Mutations in a nanobody directed at a Methanomicrobiales STAS domain protein

A tyrosine on one helix of the target, a STAS domain protein from Methanomicrobiales, lay at the centre of the site, with an isoleucine and two glutamates nearby. The binder was a 122-residue nanobody (VHH), numbered sequentially along its chain. All structures and effects were computed, and none was measured experimentally.

Target sequence: MSAEITIIEGTTVVTLPRRFDTDSAPAVEKDLKPVIGRHPDRLLFDFSGTDYISSAGMRVLVKTLHTMKDGGGTVVFSSLNSHVEYVFEIAGFLKIFTICKTREKALKHLKKDG

Starting nanobody: QVQLQESGGGLVQAGDSLRLSCTTSGSTFRPNGRGWFRQAPGEEREFGASITSGGRTYYADSVKGRFTISRDNAKNTVYLQMNSLKAEDTAVYYCAALFVSRVDGAVLDFYWGQGTQVTVSS

Here is the predicted structure of the unmutated complex.
């Protein structure tokens, strides 16, 4: 239904719902808004539990990415399945953002750069 | 404005092959990606396969190695070749097209066909 948000070693980790779509996107956005409003330095979107993303889910991601960019924060994605990877390729995200195979690799990447 | 029309569904036996086609009308239409989803009774629509405008393909684990997506851009058509069909493949198969719209921020538009029934009997 909504995202799970926690802090691991100074990184804000957002675990997205199974279906990140029209039904879940408003709740995810509501939960994200106060967290992103604090301008965290490092943000990880963990897709390990996500099977599907729609236009509504992508819009929430795009809004979040703009806010993080404005605050100077770094965003990384992890654990994309084939469908989400396809959507990310179409959106141009694969060329712009760091995509890690696992959460653990993403956390390591964010610590190394920050 | 944009219509996707699936064809090629039907009743087949387990082990058979079937080829689905999806033709896009609206002659200037050029999606950034095309794909196939499926929905069995009582289940959510699930991803099957997709192909980008650049020709890169993606497959769900459940169909990888058995299904092949391809395209004919001159005919504005995408195909799904389904080999070694199983009873579990029984579903309504939906063609999908995906666009990146020009708006403040990236916006994706999904277009869906009406679906074609594939039934695999044992």
């Amino acid at each position: 239904m909504s995202a799970e948000i926690t802090i691991i070693e100074g990184t804000t980790v957002v675990t997205l719902p199974r279906r990140f779509d029209t039904d879940s996107a408003p709740a995810v956005e509501k939960d994200l808004k106060p967290v992103i409003g604090r301008h965290p330095d490092r943000l990880l979107f963990d897709f390990s539990g996500t099977d599907y993303i729609s236009s509504a889910g992508m819009r929430v991601l795009v809004k979040t990415l703009h806010t993080m960019k404005d605050g100077g924060g770094t965003v990384v994605f992890s654990s994309l399945n084939s469908h989400v990877e396809y959507v990310f390729e179409i959106a141009g995200f694969l060329k712009i953002f760091t995509i890690c195979k696992t959460r653990e690799k993403a956390l390591k990447h964010l610590k190394k750069d920050g | 404005q944009v219509q996707l029309q699936e064809s090629g569904g039907g009743l087949v036996q387990a082990g058979d092959s079937l080829r689905l086609s999806c033709t896009t009308s609206g002659s200037t239409f050029r999606p950034n990606g095309r794909g196939w989803f499926r929905q069995a009774p009582g289940e959510e629509r699930e991803f099957g396969a997709s192909i980008t405008s650049g020709g890169r393909t993606y497959y769900a684990d459940s169909v990888k190695g058995r299904f092949t997506i391809s395209r004919d851009n001159a005919k504005n058509t995408v195909y799904l070749q389904m080999n070694s069909l199983k009873a579990e493949d029984t579903a309504v198969y939906y063609c999908a097209a995906l666009f990146v719209s020009r708006v403040d921020g990236a916006v994706l538009d999904f277009y869906w066909g009406q679906g074609t029934q594939v039934t695999v009997s044992s």

The nanobody's three binding loops, CDR1 to CDR3, converged on target Tyr86 and Ile90, while its framework met Arg18, Arg19, Tyr52, Ser82 and His83. Each candidate was compared with the parent sequence, the best design up to that point. Mutated residues belong to the nanobody, and their contact partners to the target.

1. Gly33 to Ser in CDR1 was combined with Leu98 to Gly in CDR3. The glycine had grazed Tyr86 and Ile90, and the leucine had rested against both. Predicted binding was greatly reduced, and no reliable complex emerged. Removing the leucine probably uncovered a hydrophobic patch, although the serine may also have contributed.

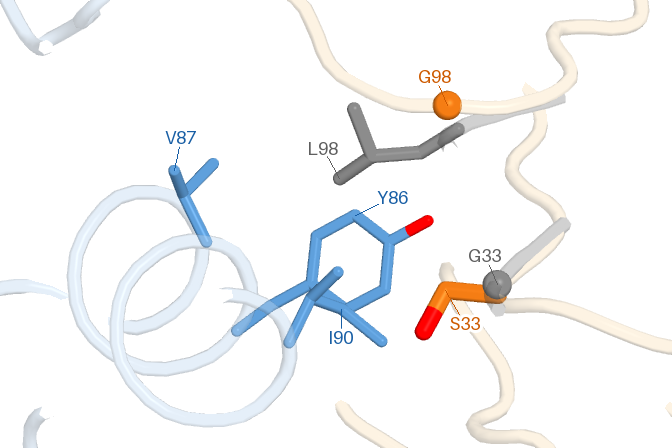
Gly33 to Ser and Leu98 to Gly near Tyr86, Val87 and Ile90, with old side chains in gray, new ones in orange and target residues in blue. These views use one predicted model apiece and draw its polar contacts as dashes; the discussion ignores those that don't recur across predictions.

2. Tyr58 to Trp in CDR2 accompanied Leu108 to Ile in CDR3. The tyrosine had lain against Ser82, Glu85 and Tyr86 and hydrogen-bonded to Glu89; the leucine had touched Ser55 and Met58. Predicted binding improved, and both mutations entered the parent sequence. Trp58 spanned all four of the tyrosine's partners and hydrogen-bonded to Glu85. Ile108 kept a backbone hydrogen bond to Ser55 but now touched Ile90 and Ala91, while Leu98 lost Ile90. The broader ring may have covered the helix better, but neither mutation was tested alone.

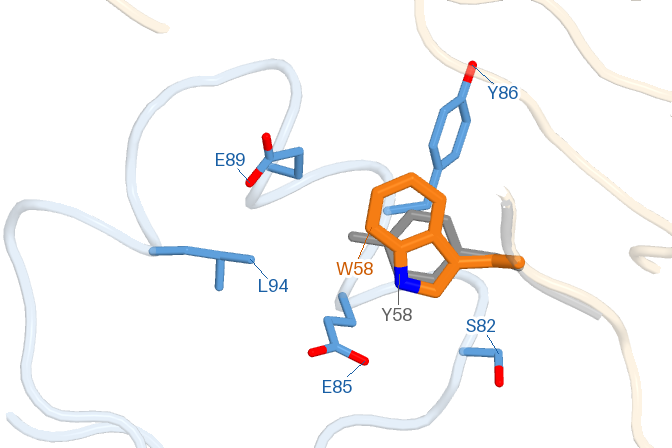
Tyr58 to Trp beside Ser82, Glu85, Tyr86 and Glu89.

3. The candidate carried Asn32 to Leu in CDR1 and Ile51 to Leu in CDR2. The asparagine had contacted Ile90, and the isoleucine had only brushed Tyr86. A large predicted loss followed, with no dependable binding position. Leucine would ordinarily suit a neighbour such as Ile90, so loop shape may have mattered more than hydrophobicity.

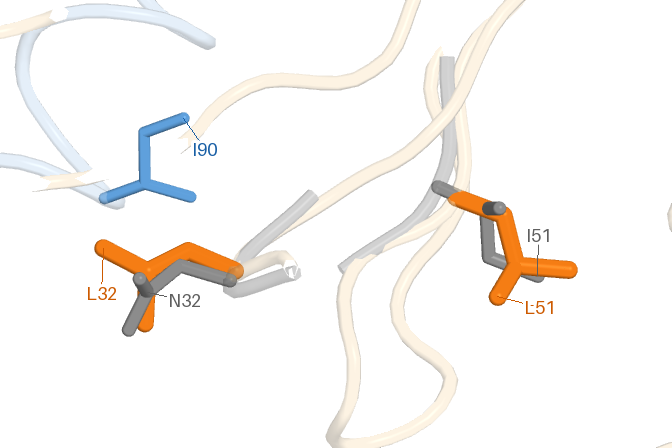
Asn32 to Leu and Ile51 to Leu, shown with Ile90.

4. Arg30 to Ser in CDR1 was paired with Asp104 to Gly in CDR3. Neither original residue had held a stable contact with the target. The pair gave a predicted gain and was carried forward. The new residues formed no lasting contacts either, which left the gain unexplained.

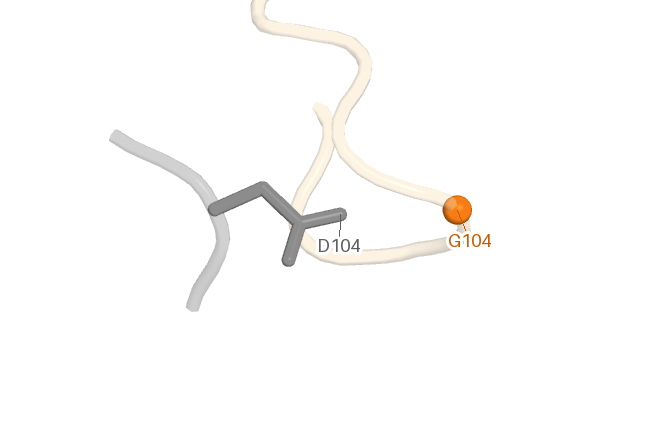
Asp104 to Gly, with no target residue near enough to appear.

5. Ile51 to Leu was tested alone, at the CDR2 position that skimmed Tyr86. Predicted binding was reduced. Leucine made the same marginal contact, suggesting that isoleucine's branching near the backbone helped to support the loop. The loss was smaller than in candidate 3, which hinted that the Asn32 mutation had also been costly there.

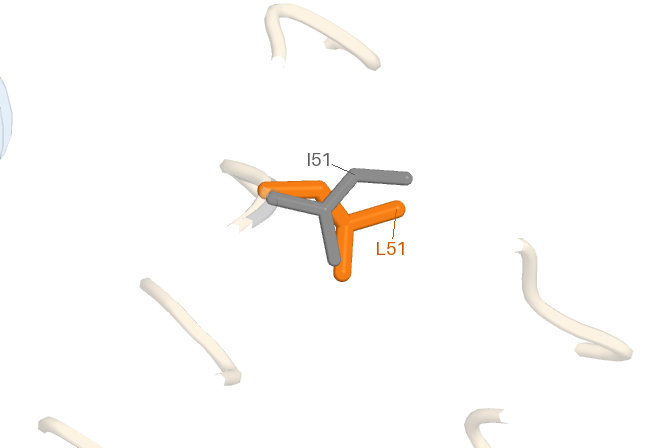
Ile51 to Leu, with no target residue in range.

6. Gly33 to Trp placed the largest side chain where CDR1 had lightly touched Tyr86 and Ile90. Predicted binding fell sharply, and the nanobody could not be placed with confidence. There was probably no room for an indole ring so near the helix.

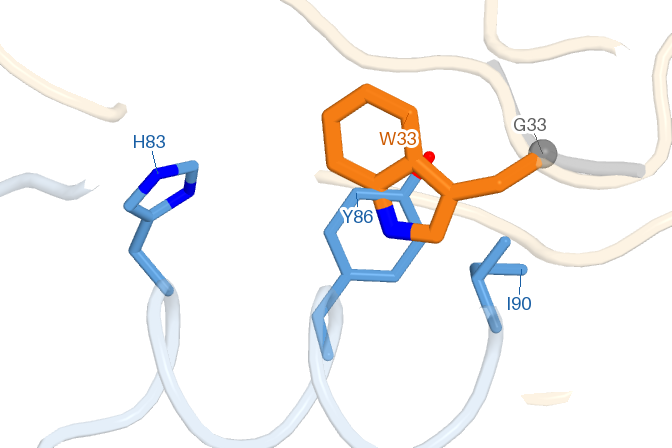
Gly33 to Trp near His83, Tyr86 and Ile90.

7. Trp58 to Phe in CDR2 was joined by Phe110 to Leu in CDR3. The tryptophan had covered Ser82, Tyr86 and Glu89, and the phenylalanine had met Ser54 and His83. The predicted loss was large, with no credible complex. Both side chains became smaller, and position 58 lost its hydrogen-bond donor; either mutation could have been responsible.

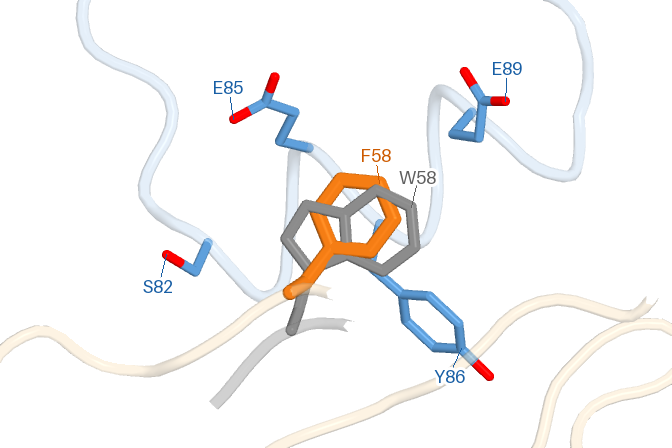
Trp58 to Phe beside Ser82, Glu85, Tyr86 and Glu89.

8. Two CDR3 residues were enlarged, Val100 to Ile and Phe110 to Trp. The valine had contacted Ile90, and the phenylalanine Ser54 and His83. Predicted binding was strongly reduced. Ile100 still met Ile90, while Trp110 hydrogen-bonded to Ser55 and touched His83 and Val87. The new contacts did not account for the loss, although added bulk may have strained the loop.

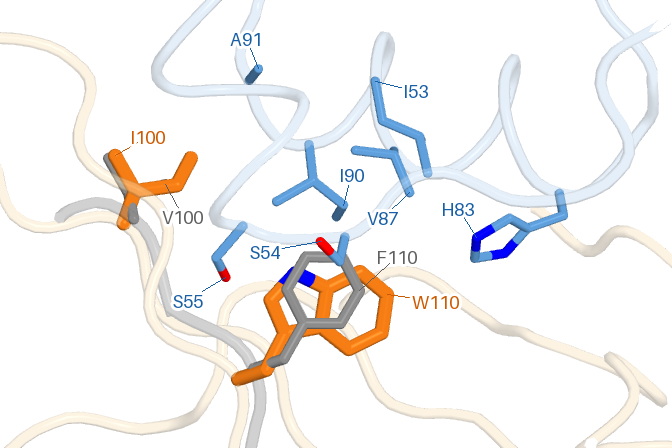
Val100 to Ile and Phe110 to Trp among Ser54, Ser55, His83, Val87 and Ile90.

9. Gly33 to Asn in CDR1 came with Ile51 to Tyr in CDR2. Both original residues had grazed Tyr86, and the glycine also Ile90. The result was a predicted loss. Asn33 lay against Ile90 and Tyr51 made a backbone hydrogen bond to Tyr86, but nanobody Asn32 and Thr52 both lost Ile90. The larger side chains appeared to displace existing contacts.

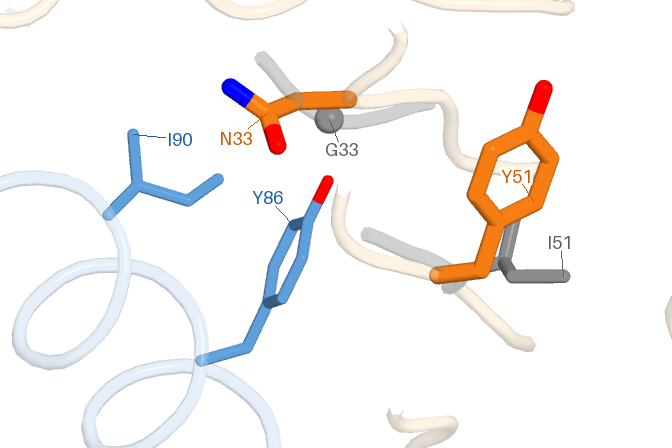
Gly33 to Asn and Ile51 to Tyr beside Tyr86 and Ile90.

10. Phe110 to Glu put a negative charge in place of the CDR3 ring that had touched Ser54 and His83. Predicted binding was greatly improved, and the mutation joined the parent sequence. Glu110 sat against Ser54 and Ser55 and hydrogen-bonded to the Ser55 backbone. Ile108 exchanged its own hydrogen bond to Ser55 for a packing contact. Ser55 lies at the start of a helix, where unpaired backbone NH groups attract a carboxylate, so the glutamate probably capped that helix.

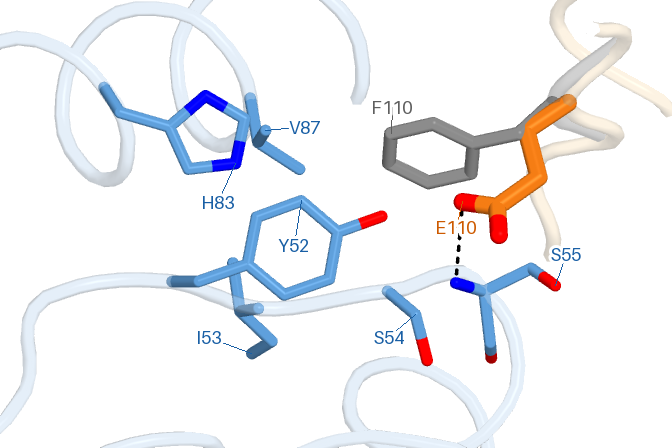
Phe110 to Glu near Tyr52, Ser54, Ser55 and His83.

11. The candidate combined Trp58 to Lys in CDR2 with Asp109 to Ala in CDR3. The tryptophan had covered Ser82, Glu85, Tyr86 and Glu89, with a hydrogen bond to Glu85; the aspartate had no regular partner. Predicted binding dropped steeply, leaving no trustworthy model of the complex. Lysine complemented the glutamates in charge but probably could not replace a broad ring, and an indirect effect of Ala109 remained possible.

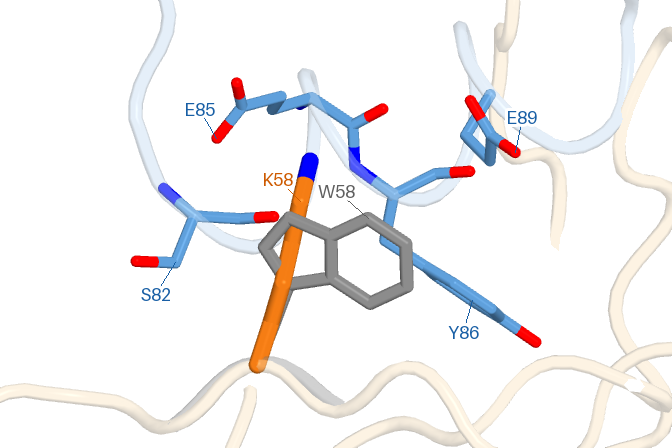
Trp58 to Lys beside Ser82, Glu85, Tyr86 and Glu89.

12. Ser50 to Trp enlarged a small CDR2 residue that had lain against Tyr86. This produced a large predicted loss and no well-defined complex. The serine probably occupied a tight space beside the tyrosine, where a ring would collide with the target.

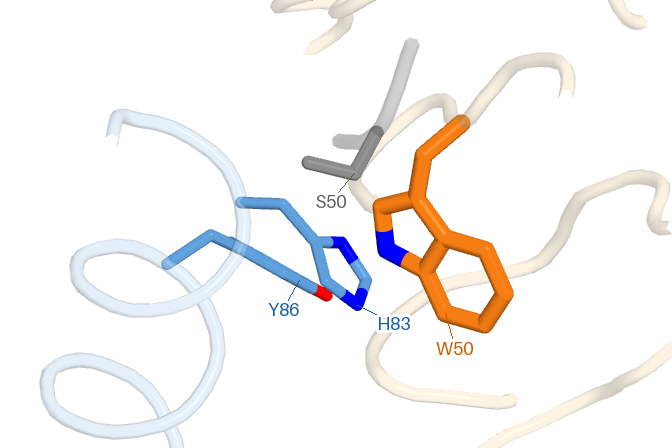
Ser50 to Trp near His83 and Tyr86.

13. Within CDR2, Ile51 to Phe was paired with Arg56 to Lys. The isoleucine had brushed Tyr86, and the arginine had formed salt bridges with Glu85 and Glu89. Predicted binding was reduced. Phe51 remained marginal, and Lys56 only skimmed Glu89 and Leu94, though framework Glu44 gained a salt bridge with Arg19. Arginine's longer, forked side chain was probably better able to reach both glutamates, but Phe51 may have shared the cost.

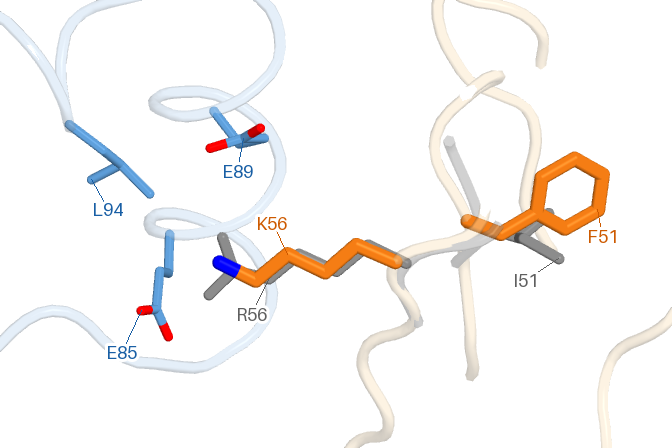
Arg56 to Lys and Ile51 to Phe, shown with Glu85, Glu89 and Leu94.

14. Asn32 to Tyr introduced a ring at the CDR1 position adjoining Ile90. Predicted binding was much reduced, and the nanobody's placement became uncertain. Together with candidate 3, this suggested that the compact, polar asparagine fitted the loop better than bulkier residues did.

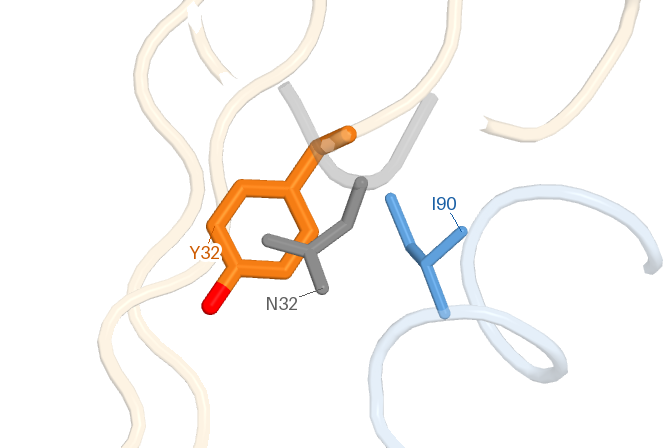
Asn32 to Tyr beside Ile90.

15. Arg56 to Phe in CDR2 accompanied Ala106 to Phe in CDR3. The arginine had bridged Glu85 and Glu89, while the alanine had just reached Val62. The predicted loss was severe, and no reliable arrangement was found. Phenylalanine cannot form salt bridges, which was a likely cause, although crowding at position 106 could not be excluded.

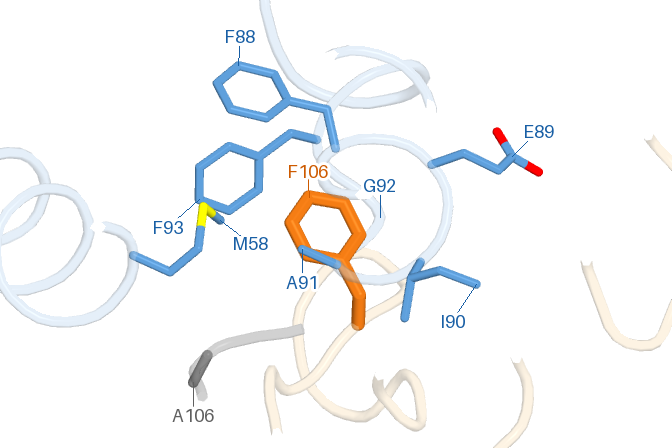
Ala106 to Phe near Met58, Ile90, Ala91 and Phe93.

16. Phe99 to Tyr added a hydroxyl to a CDR3 residue without a consistent target partner. Predicted binding was essentially unchanged, and the parent sequence was retained. Tyr99 also stayed clear of the target, which probably explained the tolerance. A new contact between nanobody Ala106 and target Phe93 brought no evident benefit.

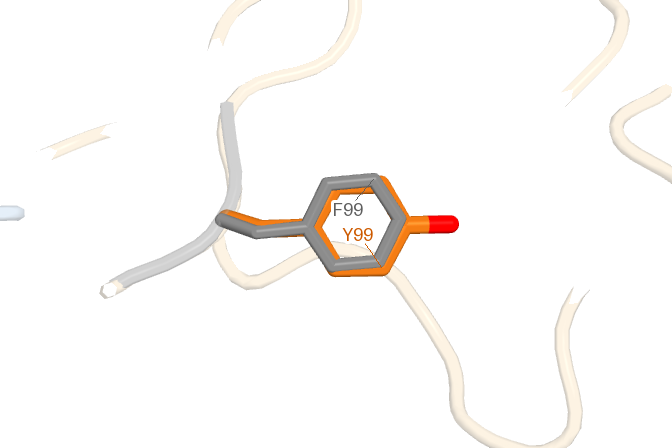
Phe99 to Tyr, with no target residue close by.

17. Glu110 to Leu replaced the CDR3 carboxylate that had touched Ser54 and bonded to the Ser55 backbone. A large predicted loss resulted, without a convincing complex. Leucine is similar in size but cannot accept a hydrogen bond, which supported the capping interpretation. The same residue may therefore have contributed to the loss in candidate 7.

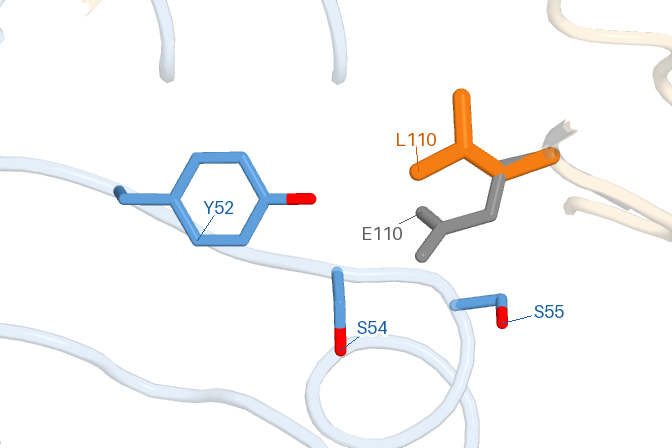
Glu110 to Leu near Tyr52, Ser54 and Ser55.

18. Ser50 to Asn in CDR2 was combined with Asp109 to Glu in CDR3. The serine had contacted Tyr86, and the aspartate had no steady partner. Predicted binding was greatly reduced. Asn50 kept Tyr86 and hydrogen-bonded to His83, while Glu109 remained unengaged. Nanobody Glu44 gained Arg19 and Thr52 gained Tyr86, but Trp58 lost its packing against Glu85 and Leu98 its contact with Ile90. Even modest enlargement at position 50 may have shifted the interface, though its effect was not isolated.

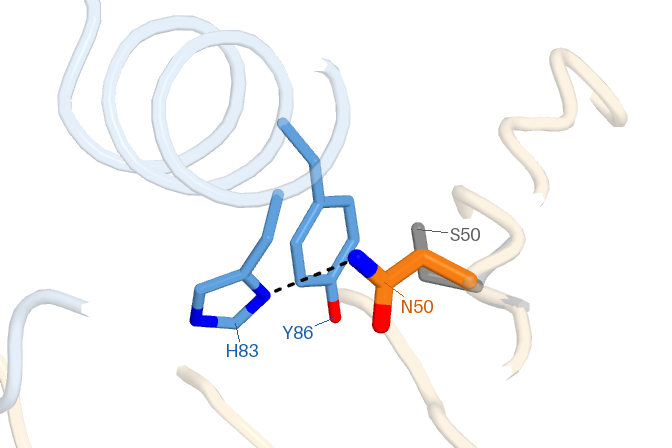
Ser50 to Asn beside His83 and Tyr86.

The best design was candidate 10, which carried Arg30 to Ser, Tyr58 to Trp, Asp104 to Gly, Leu108 to Ile and Phe110 to Glu. Its predicted binding was greatly improved over the start, and its interface was modelled with confidence.

Final nanobody: QVQLQESGGGLVQAGDSLRLSCTTSGSTFSPNGRGWFRQAPGEEREFGASITSGGRTWYADSVKGRFTISRDNAKNTVYLQMNSLKAEDTAVYYCAALFVSRVGGAVIDEYWGQGTQVTVSS

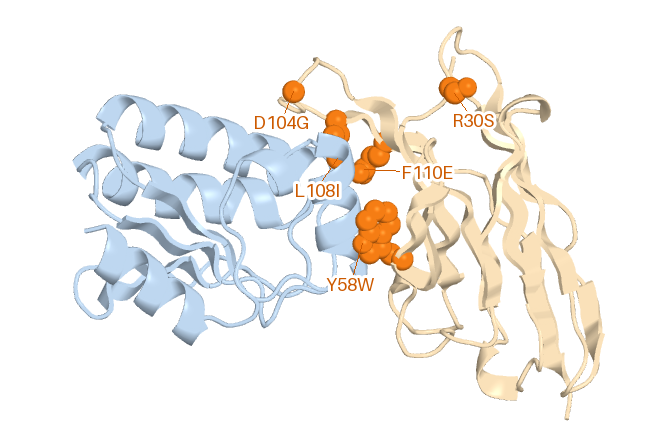
The final complex, with the target in pale blue, the nanobody in pale orange and side chains that differ from the start as orange spheres.

The predictions favored a binder that enclosed target Tyr86 and Ile90 with nanobody Leu98 and Val100 and the compact Asn32, Gly33 and Ser50, with isoleucine kept at position 51. Along the same helix, they favored a broad, hydrogen-bonding ring at position 58 and an arginine at 56 to bridge Glu85 and Glu89, although both preferences came from paired mutations. Framework Phe37 and Phe47 covered His83, Glu44 paired with Arg18, and Ile108 lay against Ser55 and Met58 in the final model; the framework contacts were not tested by mutation.

The clearest preference was for glutamate at position 110, accepting a hydrogen bond from the Ser55 backbone. The changes to avoid, according to the predictions, were a hydrophobic residue at that position, added bulk at 32, 33 or 50, and probably any loss of the ring at 58 or the salt bridges at 56.